# Recognizing a flavodoxin domain with a helical minibinder

How can a small protein cover a surface that mixes hydrocarbon, charge and exposed backbone? The site considered here, on a flavodoxin domain-containing protein from Bacillota, has helices bearing methionines and leucines among charged side chains, beside loops containing glycine and tyrosine. Burying nonpolar surface releases water favorably, but every buried polar group needs a replacement for the water it loses.

Target sequence: MSNIIIYGSHYGTTKQYAKELSRRTNIEAISFKNVKEINDYDNIIYLGGLYAGGVLGMSKTIKKLNNIVNKKIIIVTVGLSDPMDEVNKNNIRNNIKKQISKEIFEKAKIFHLRGGIDYSKLNFKHKTMMKLLYNAVKNLPKEKQTAEDRAMIETYNQKVNFVDFSSLDKIINEI

Starting binder, 63 residues: DEEAKRAEGLQARKLIRDLQKILKKVDDPEDKELIERMIDALENGAPISRASAMLLRAVAARN

In silico complex, binder last:
């Protein structure tokens, strides 16, 4: 049975999760940019960072799949917002539905993990915009804050790591 | 309630102006597209939280 771990991340916590999953399973982990023949594998595990338009690299990669009847598909998202928040989970899943076919979406098992952010690595323009948006949301009443608002507030101007490798246990059980 | 809606509208207009200033100085195509999408959302009445989410996701994905 042939397995592949594919990840959509350049530098971030998504790659950390992919490498740890690879270590624990002995499955090769490869960047979505380097994947040539996804259809040669029986089990595909895709880990992608949340991006403004969905899951990074997923539509480009997963749309290459054909004949998924005998394939297992696992999708893992990594974001800064609380993955246990039901509104956040539903929003992520709705974005995934837009990126892949209904057939693939209904077959896939989908997991949501939490990553991190290091403000010291942001360029000046990003730091400026983050300051603007932080100031815009910081005084919202808690009942009006989205999961993204809470993540913005919690992580502003900090180096924060929410990575928890024990969260991979449930994913490994599905492999 | 009406006072809160008026305050949010004023805040959104200020945010749009500040984002437009940043847009003029940005050369990176991905950053340009991000800022334009944020401005468009706010101009169409999206809550400020939507623009915040767009930015947070884009920055986190590149980090």
């Amino acid at each position: 049975m042939s397995n592949i771990i594919i990840y959509g991340s350049h530098y971030g916590t998504t790659k950390q999760y992919a490498k740890e999953l690879s270590r624990r399973t002995n499955i090769e982990a490869i960047s979505f940019k380097n994947v040539k023949e996804i259809n040669d594998y029986d089990n595909i595990i895709y880990l992608g960072g949340l991006y403004a338009g969905g899951v990074l690299g997923m539509s480009k990669t997963i749309k290459k799949l054909n004949n998924i009847v005998n394939k297992k598909i696992i999708i893992v998202t990594v974001g800064l917002s609380d993955p246990m928040d039901e509104v956040n989970k539903n929003n992520i899943r709705n974005n995934i539905k837009k990126q892949i076919s209904k057939e693939i979406f209904e077959k896939a098992k989908i997991f949501h993990l939490r990553g991190g952010i290091d403000y010291s690595k942001l360029n000046f323009k990003h730091k400026t915009m983050m300051k603007l948006l932080y100031n815009a949301v910081k005084n919202l009443p808690k009942e009006k804050q989205t999961a993204e608002d809470r993540a913005m507030i919690e992580t502003y101007n900090q180096k924060v790591n929410f990575v928890d490798f024990s969260s991979l246990d449930k994913i490994i059980n599905e492999i | 309630d009406e006072e809160a809606k008026r305050a949010e509208g004023l805040q959104a207009r200020k945010l749009i102006r500040d984002l437009q200033k940043i847009l003029k100085k940005v050369d990176d195509p991905e950053d340009k597209e991000l800022i334009e999408r944020m401005i468009d959302a706010l101009e169409n009445g999206a809550p400020i939280s939507r623009a915040s989410a767009m930015l947070l996701r884009a920055v986190a994905a590149r980090n």

All structures and changes in binding described here are computed predictions, not measurements.

At the start, binder helices 1 and 2 lie against the target helix spanning K125 to A136. Helix 3 touches that helix too, and reaches the target's E148, D149 and Y51. Each round mutates the template, meaning the best design so far, and mutations carry forward only when the variant replaces it.

## Round 1: D31L/L55V

D31L/L55V is predicted to be a large loss for binding. In helix 2, D31 hydrogen-bonds to target H126, whereas leucine cannot and rests against target K125. In helix 3, V55 still touches the target's M129, M130 and L133, but the shorter side chain may fill that space less well. Either mutation could be responsible.

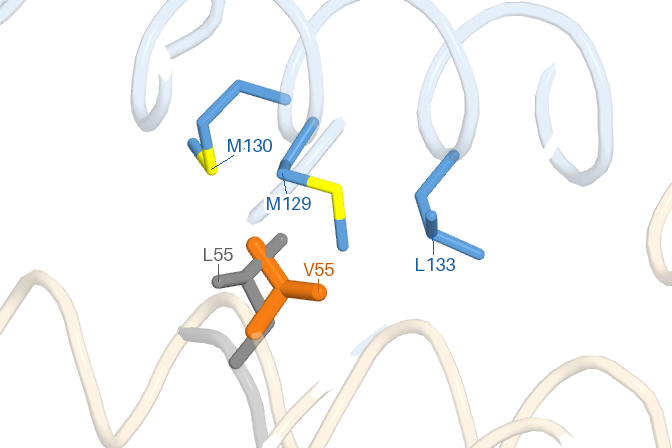
L55V beside target M129, M130 and L133, with the old side chain gray, the new one orange and target residues blue. Each close-up shows one of several predicted models, with close polar atoms joined by dashes; the description keeps to bonds found in a majority of the models.

## Round 2: L56E/A58K/N63S

The computed verdict on L56E/A58K/N63S is a severely impaired binder. No reliable bound arrangement emerges. Binder A58 and N63 only graze the target, but binder L56 nestles among target L80, E148, A151 and M152. A carboxylate in this largely nonpolar recess, next to another glutamate, is a plausible cause.

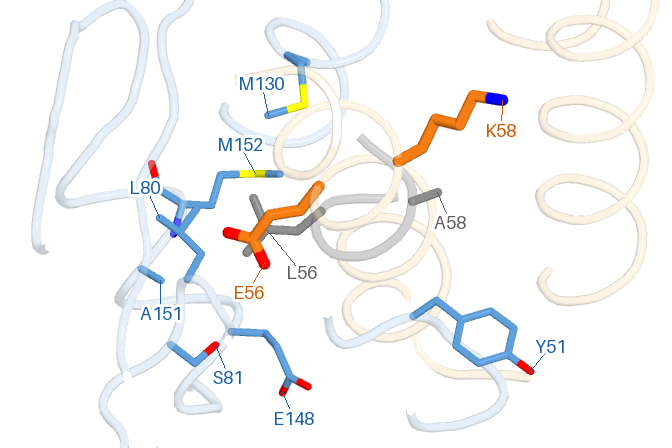
L56E and A58K with target Y51, L80, E148, A151 and M152.

## Round 3: L55E/L56T

The L55E/L56T mutant is expected to bind far less avidly than the template. It cannot be placed on the target with confidence. The original leucines cover a patch that includes target L80, M129, M130, L133 and M152, and a charge and a small polar side chain probably make poor substitutes there.

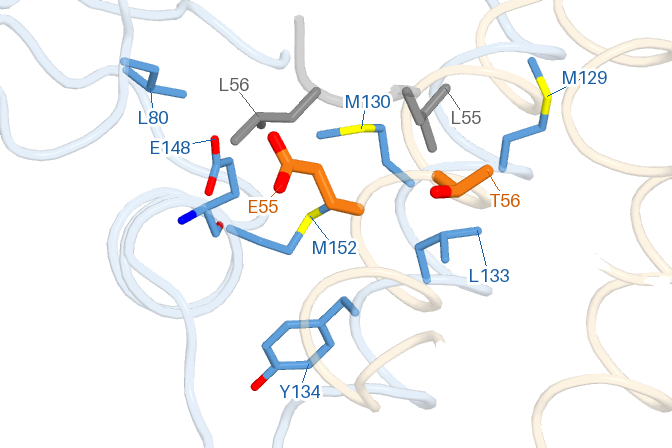
L55E/L56T laid onto the earlier design's pose, near target L80, M129, M130, L133 and M152.

## Round 4: V26W/R57Y

Compared with the template, the binder carrying V26W/R57Y shows a loss of predicted affinity. It also sits differently on the target. Loop residue 26 extends its reach from target K125 to T128 and M129. Position 57 gives up its salt bridge to target E148 and leaves target L50 and Y51 for target F32 and L56. The added bulk or the lost charge pair could drive the shift.

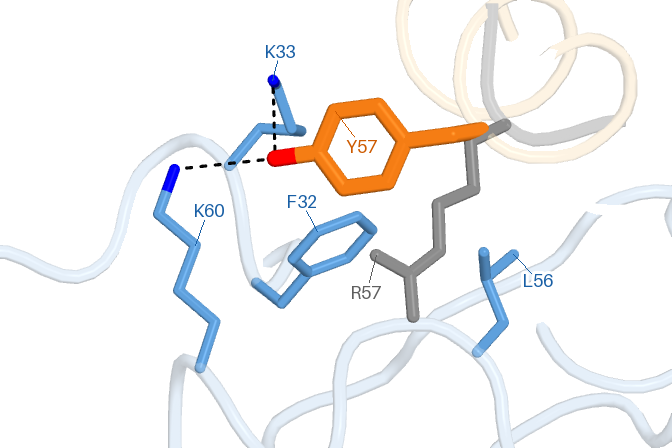
R57Y, with the old binder laid onto the new pose, near target F32, K33, L56 and K60.

## Round 5: L19F/S52A/N63Q

L19F/S52A/N63Q is a predicted gain for binding. Where L19 in helix 1 meets only target M129, phenylalanine also covers L132 and L133. Binder A52 keeps target L133 and adds M152. The terminal residue, previously almost detached, now hydrogen-bonds to the backbones of target G12 and D118, the former through its own backbone, and lies against K121. Broader nonpolar burial and an anchored terminus may both contribute. This variant becomes the template.

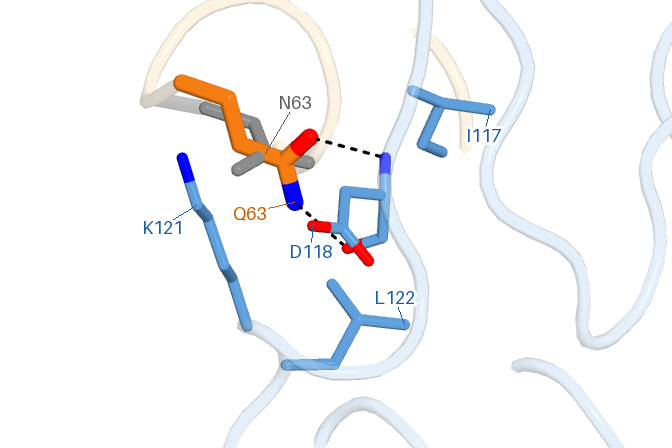
N63Q beside target I117, D118, K121 and L122.

## Round 6: D31E/I35E/L55Q

For D31E/I35E/L55Q, the prediction is a greatly weakened binder. The variant has no dependable binding geometry. In the template, I35 and L55 both touch target M129, so the mutations would surround a methionine with polar groups, probably at a cost. Lengthening D31 may also disturb its hydrogen bond to target H126.

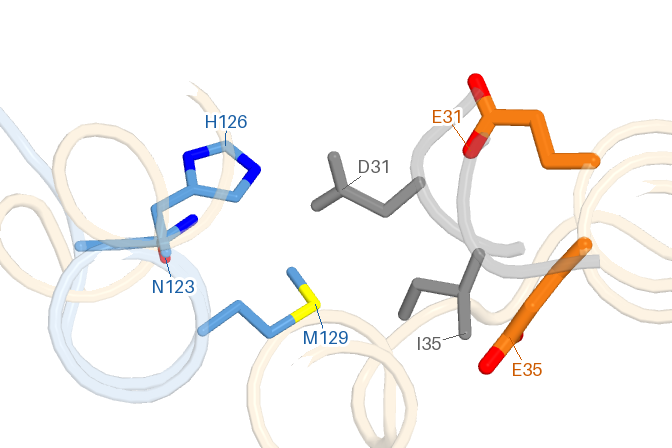
D31E and I35E laid onto the earlier design's pose, near target N123, H126 and M129.

## Round 7: K25I/V26A

The K25I/V26A mutant is expected to bind about as well as the template. At the end of helix 1, isoleucine settles against target K125, which the original lysine only brushes, and alanine preserves the contact that V26 makes with the same residue. This edge appears tolerant, and the template is unchanged.

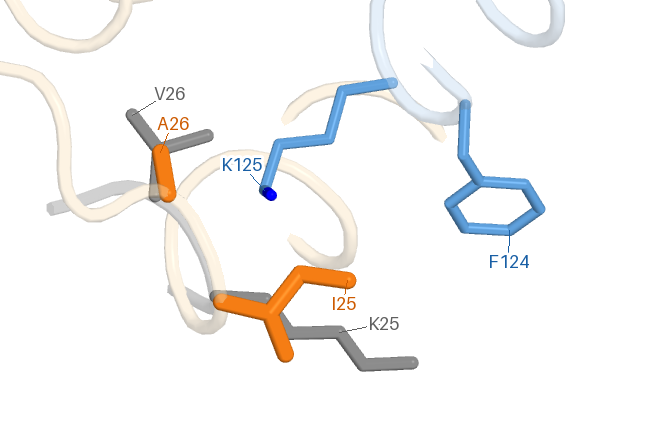
K25I/V26A beside target F124 and K125.

## Round 8: L15Q/L55T

Relative to the template, L15Q/L55T shows a large loss of modelled affinity. L15 in helix 1 lies on target L132 and L133, while glutamine merely skims target A136. T55 retains target M130 and L133 but loses M129. Both mutations withdraw hydrocarbon from the same target helix, which likely explains the decline.

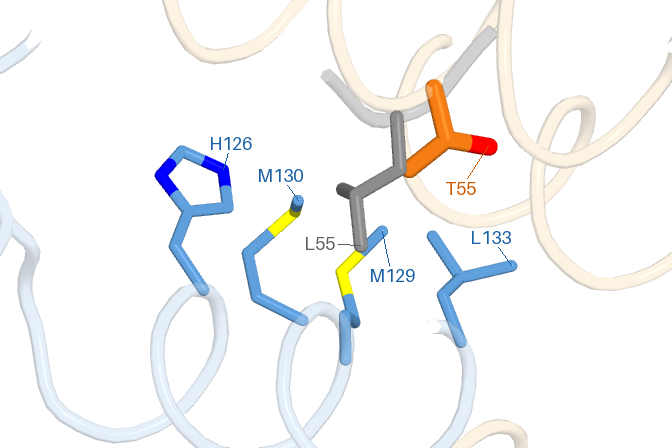
L55T with target H126, M129, M130 and L133.

## Round 9: D18N/I22V/L55N

D18N/I22V/L55N is computed to be a large loss for binding. With no trustworthy model of the complex, only the old contacts offer clues: D18 touches target L132, and I22 touches target K125 and M129. Those positions change conservatively, so suspicion falls on the short amide at 55, in a site lined by methionine and leucine.

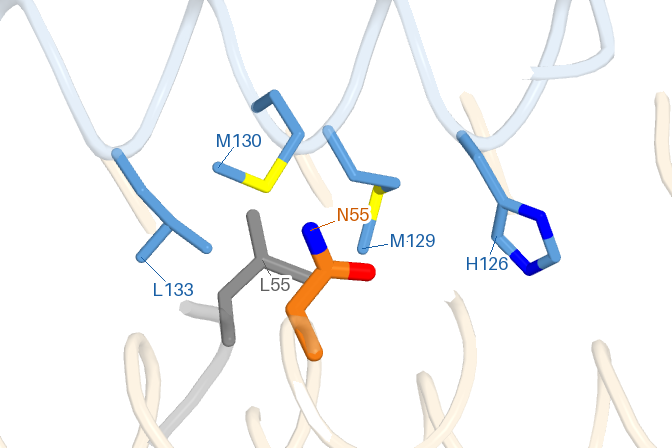
L55N with target H126, M129, M130 and L133.

## Round 10: A53S/R57K/Q63V

The predicted verdict on A53S/R57K/Q63V is an impaired binder. Serine touches target E148 as alanine does. K57 lies against target L50 and Y51 but, despite its charge, does not reproduce arginine's salt bridge to E148. V63 meets target I117 and K121 without the hydrogen bonds to G12 and D118. The new packing apparently fails to repay the lost polar interactions.

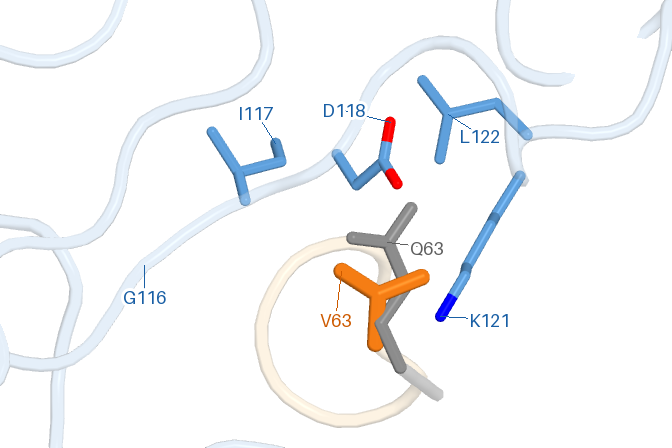
Q63V beside target I117, D118 and K121.

## Round 11: D18E/R62M

The D18E/R62M mutant is predicted to bind much as the template does. Glutamate keeps the contact with target L132, and methionine trades a hydrogen bond to target H126 for simple packing against it. That bond seems replaceable, but neither mutation is carried forward.

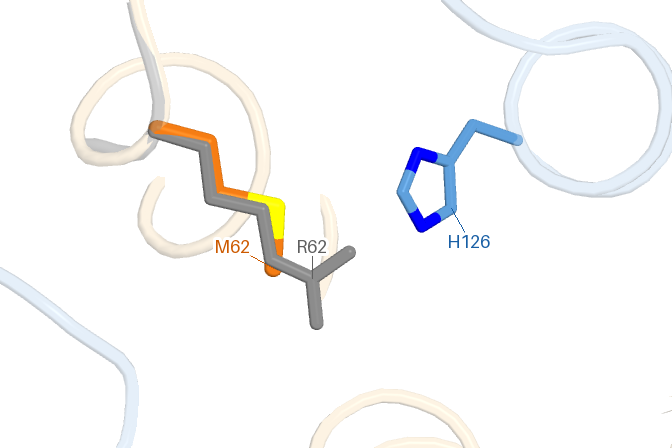
R62M beside target H126.

## Round 12: I35F/I48Y

Against the template, the binder carrying I35F/I48Y shows a steep fall in computed affinity. Position 35 adds target H126 to its contact with M129, and position 48, once marginal, now rests on target A136. Elsewhere, however, L15 loses target L133, D18 loses target L132 and V59 loses target M130. The larger rings may prop the surfaces apart.

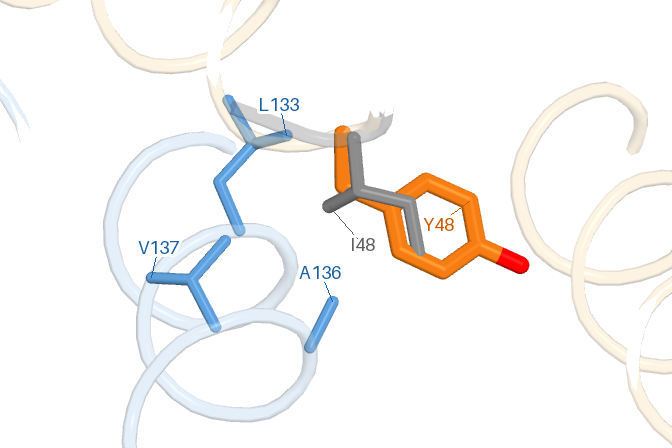
I48Y beside target L133, A136 and V137.

## Round 13: L15I/F19N

L15I/F19N is a large predicted loss for binding. I15 holds target L133 but releases L132. Asparagine scarcely reaches target M129, whereas the phenyl ring spans M129, L132 and L133. The distant hydrogen bond from S49 to target D149 also disappears, suggesting that poor packing on helix 1 unsettles the wider interface.

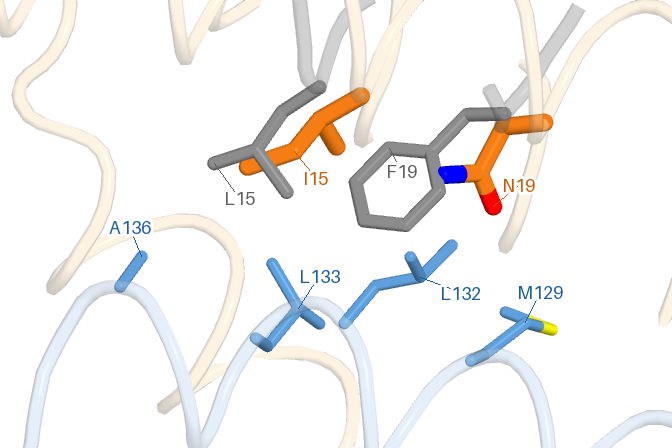
L15I/F19N with target M129, L132, L133 and A136.

## Round 14: A60V/A61Q

For A60V/A61Q, the computed verdict is an improved binder. The original alanines, late in helix 3, hardly reach the target. Valine now meets target L80 and I117, while glutamine hydrogen-bonds to the backbone of target G49 and L50 and lies against target Y51 and L56. Each seems to fill unused space with matching chemistry, though their contributions cannot be separated. Both enter the template.

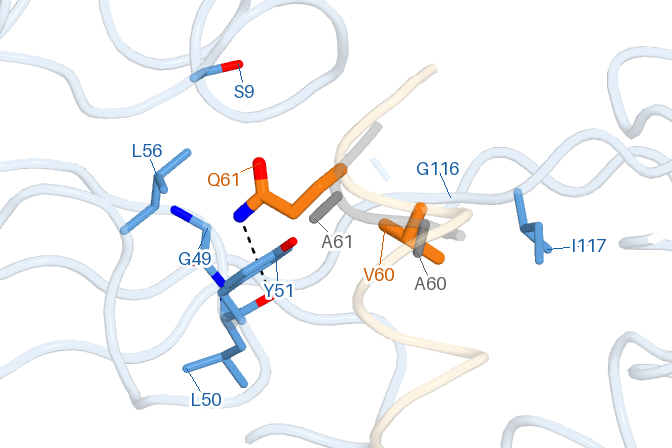
A60V/A61Q among target G49, L50, Y51, L56 and I117.

## Round 15: S49H/Q63W

The S49H/Q63W mutant is expected to bind less avidly than the template. Histidine preserves the hydrogen bond to target D149 and adds contact with T146. Tryptophan, like valine earlier, lies on target I117 and K121 but forfeits the bonds to G12 and D118. The parallel implicates position 63, although Q61 also loses its bond to target G49.

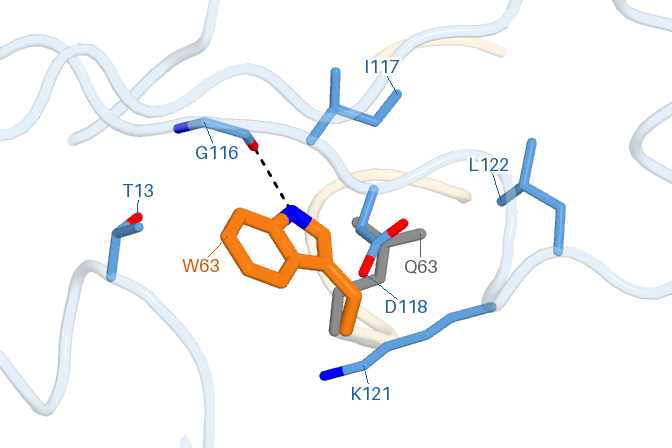
Q63W beside target T13, I117, D118 and K121.

## Round 16: D31G/L55F

Compared with the template, D31G/L55F shows essentially no change in predicted affinity. Glycine abandons target H126, while phenylalanine keeps leucine's partners and reaches H126 itself. Position 55 thus appears to accept a larger nonpolar group. The D31 hydrogen bond may be dispensable, or the ring may offset its loss. The template stays.

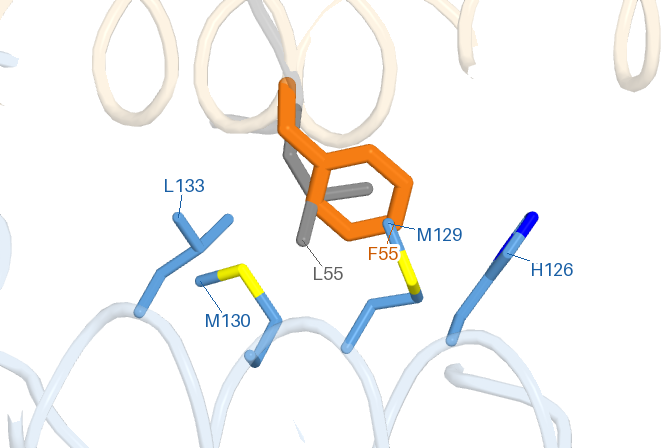
L55F with target H126, M129, M130 and L133.

## Round 17: Q11L/L15Q

Q11L/L15Q is modelled as a loss for binding. Q11 touches target A136, but leucine there finds no lasting partner. Q15 again lets go of target L132 and L133. The swap preserves composition while apparently moving the leucine out of reach of the nonpolar patch.

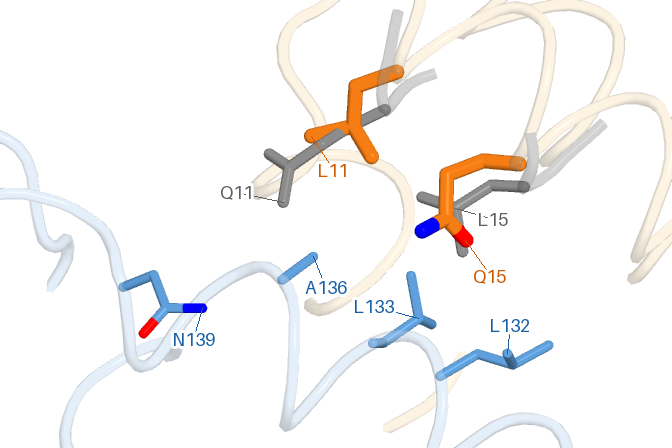
Q11L/L15Q with target L132, L133, A136 and N139.

## Round 18: S49P/R57V

The prediction for S49P/R57V is a severely impaired binder. Proline touches target D149 but cannot donate serine's hydrogen bond. Valine still touches target Y51, yet loses arginine's bond to that residue's backbone, its contact with L50 and its salt bridge to E148. Depriving these neighboring target carboxylates of their partners is probably costly.

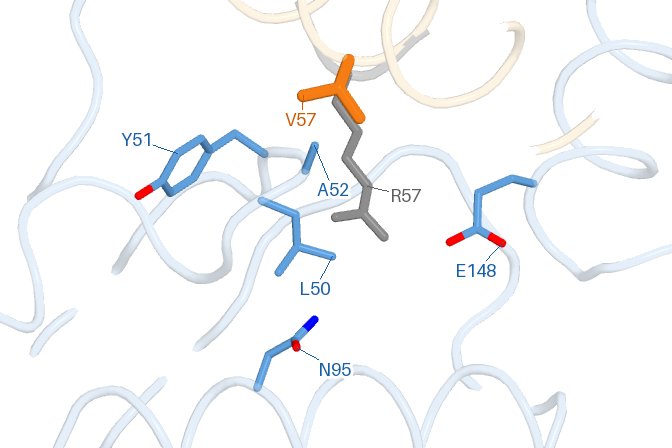
R57V with target L50, Y51, A52 and E148.

## Round 19: R57H/A58Y

The R57H/A58Y mutant is predicted to bind more avidly than the template. Histidine replaces the salt bridge with a hydrogen bond to target E148 and fits against target L50, Y51 and now A52. Binder M54 also gains target A52. Position 58 stays marginal, brushing target H126 instead of Y51, so the contacts leave its role unexplained. Closer fit to the loop with E148 still engaged may account for the gain, and both mutations are kept.

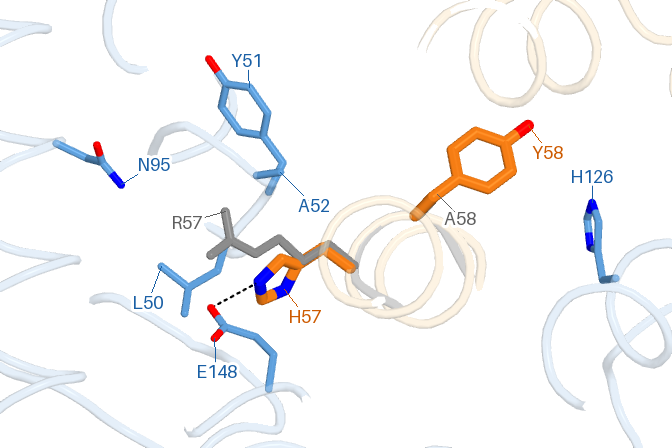
R57H/A58Y with target L50, Y51, A52, H126 and E148.

## The resulting design

The best design comes from round 19. It carries L19F/S52A/R57H/A58Y/A60V/A61Q/N63Q and is predicted to bind far better than the start, with a confidently modelled interface.

Final sequence: DEEAKRAEGLQARKLIRDFQKILKKVDDPEDKELIERMIDALENGAPISRAAAMLLHYVVQRQ

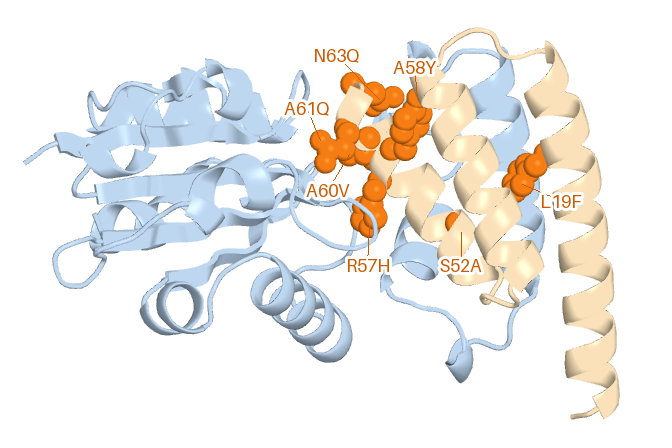
The final complex, with the target pale blue, the binder pale orange and side chains that differ from the start as orange spheres.

## What this target wants

Because mutations always come in groups, the preferences of single positions are inferences. The predictions favor a nonpolar core over target M129, M130, L132 and L133, supplied by binder L15, F19 and a large hydrophobe at 55, either leucine or phenylalanine. Binder A52, L56 and V60 extend this cover across target M152, L80 and I117.

Around that core, they favor well-placed polar groups: Q61 and Q63 against target backbone, a hydrogen-bond donor at 49 for target D149, and histidine or arginine at 57 to engage target E148 while lying against the Y51 loop. Positive charge alone at 57 appears insufficient. Binder positions 18, 25, 26 and 62 tolerate at least some substitutions.

The predictions disfavor polar or smaller side chains in the core, paired aromatic enlargement at 35 and 48, and replacements at 57 or 63 that keep touching the target but give up their hydrogen bonds.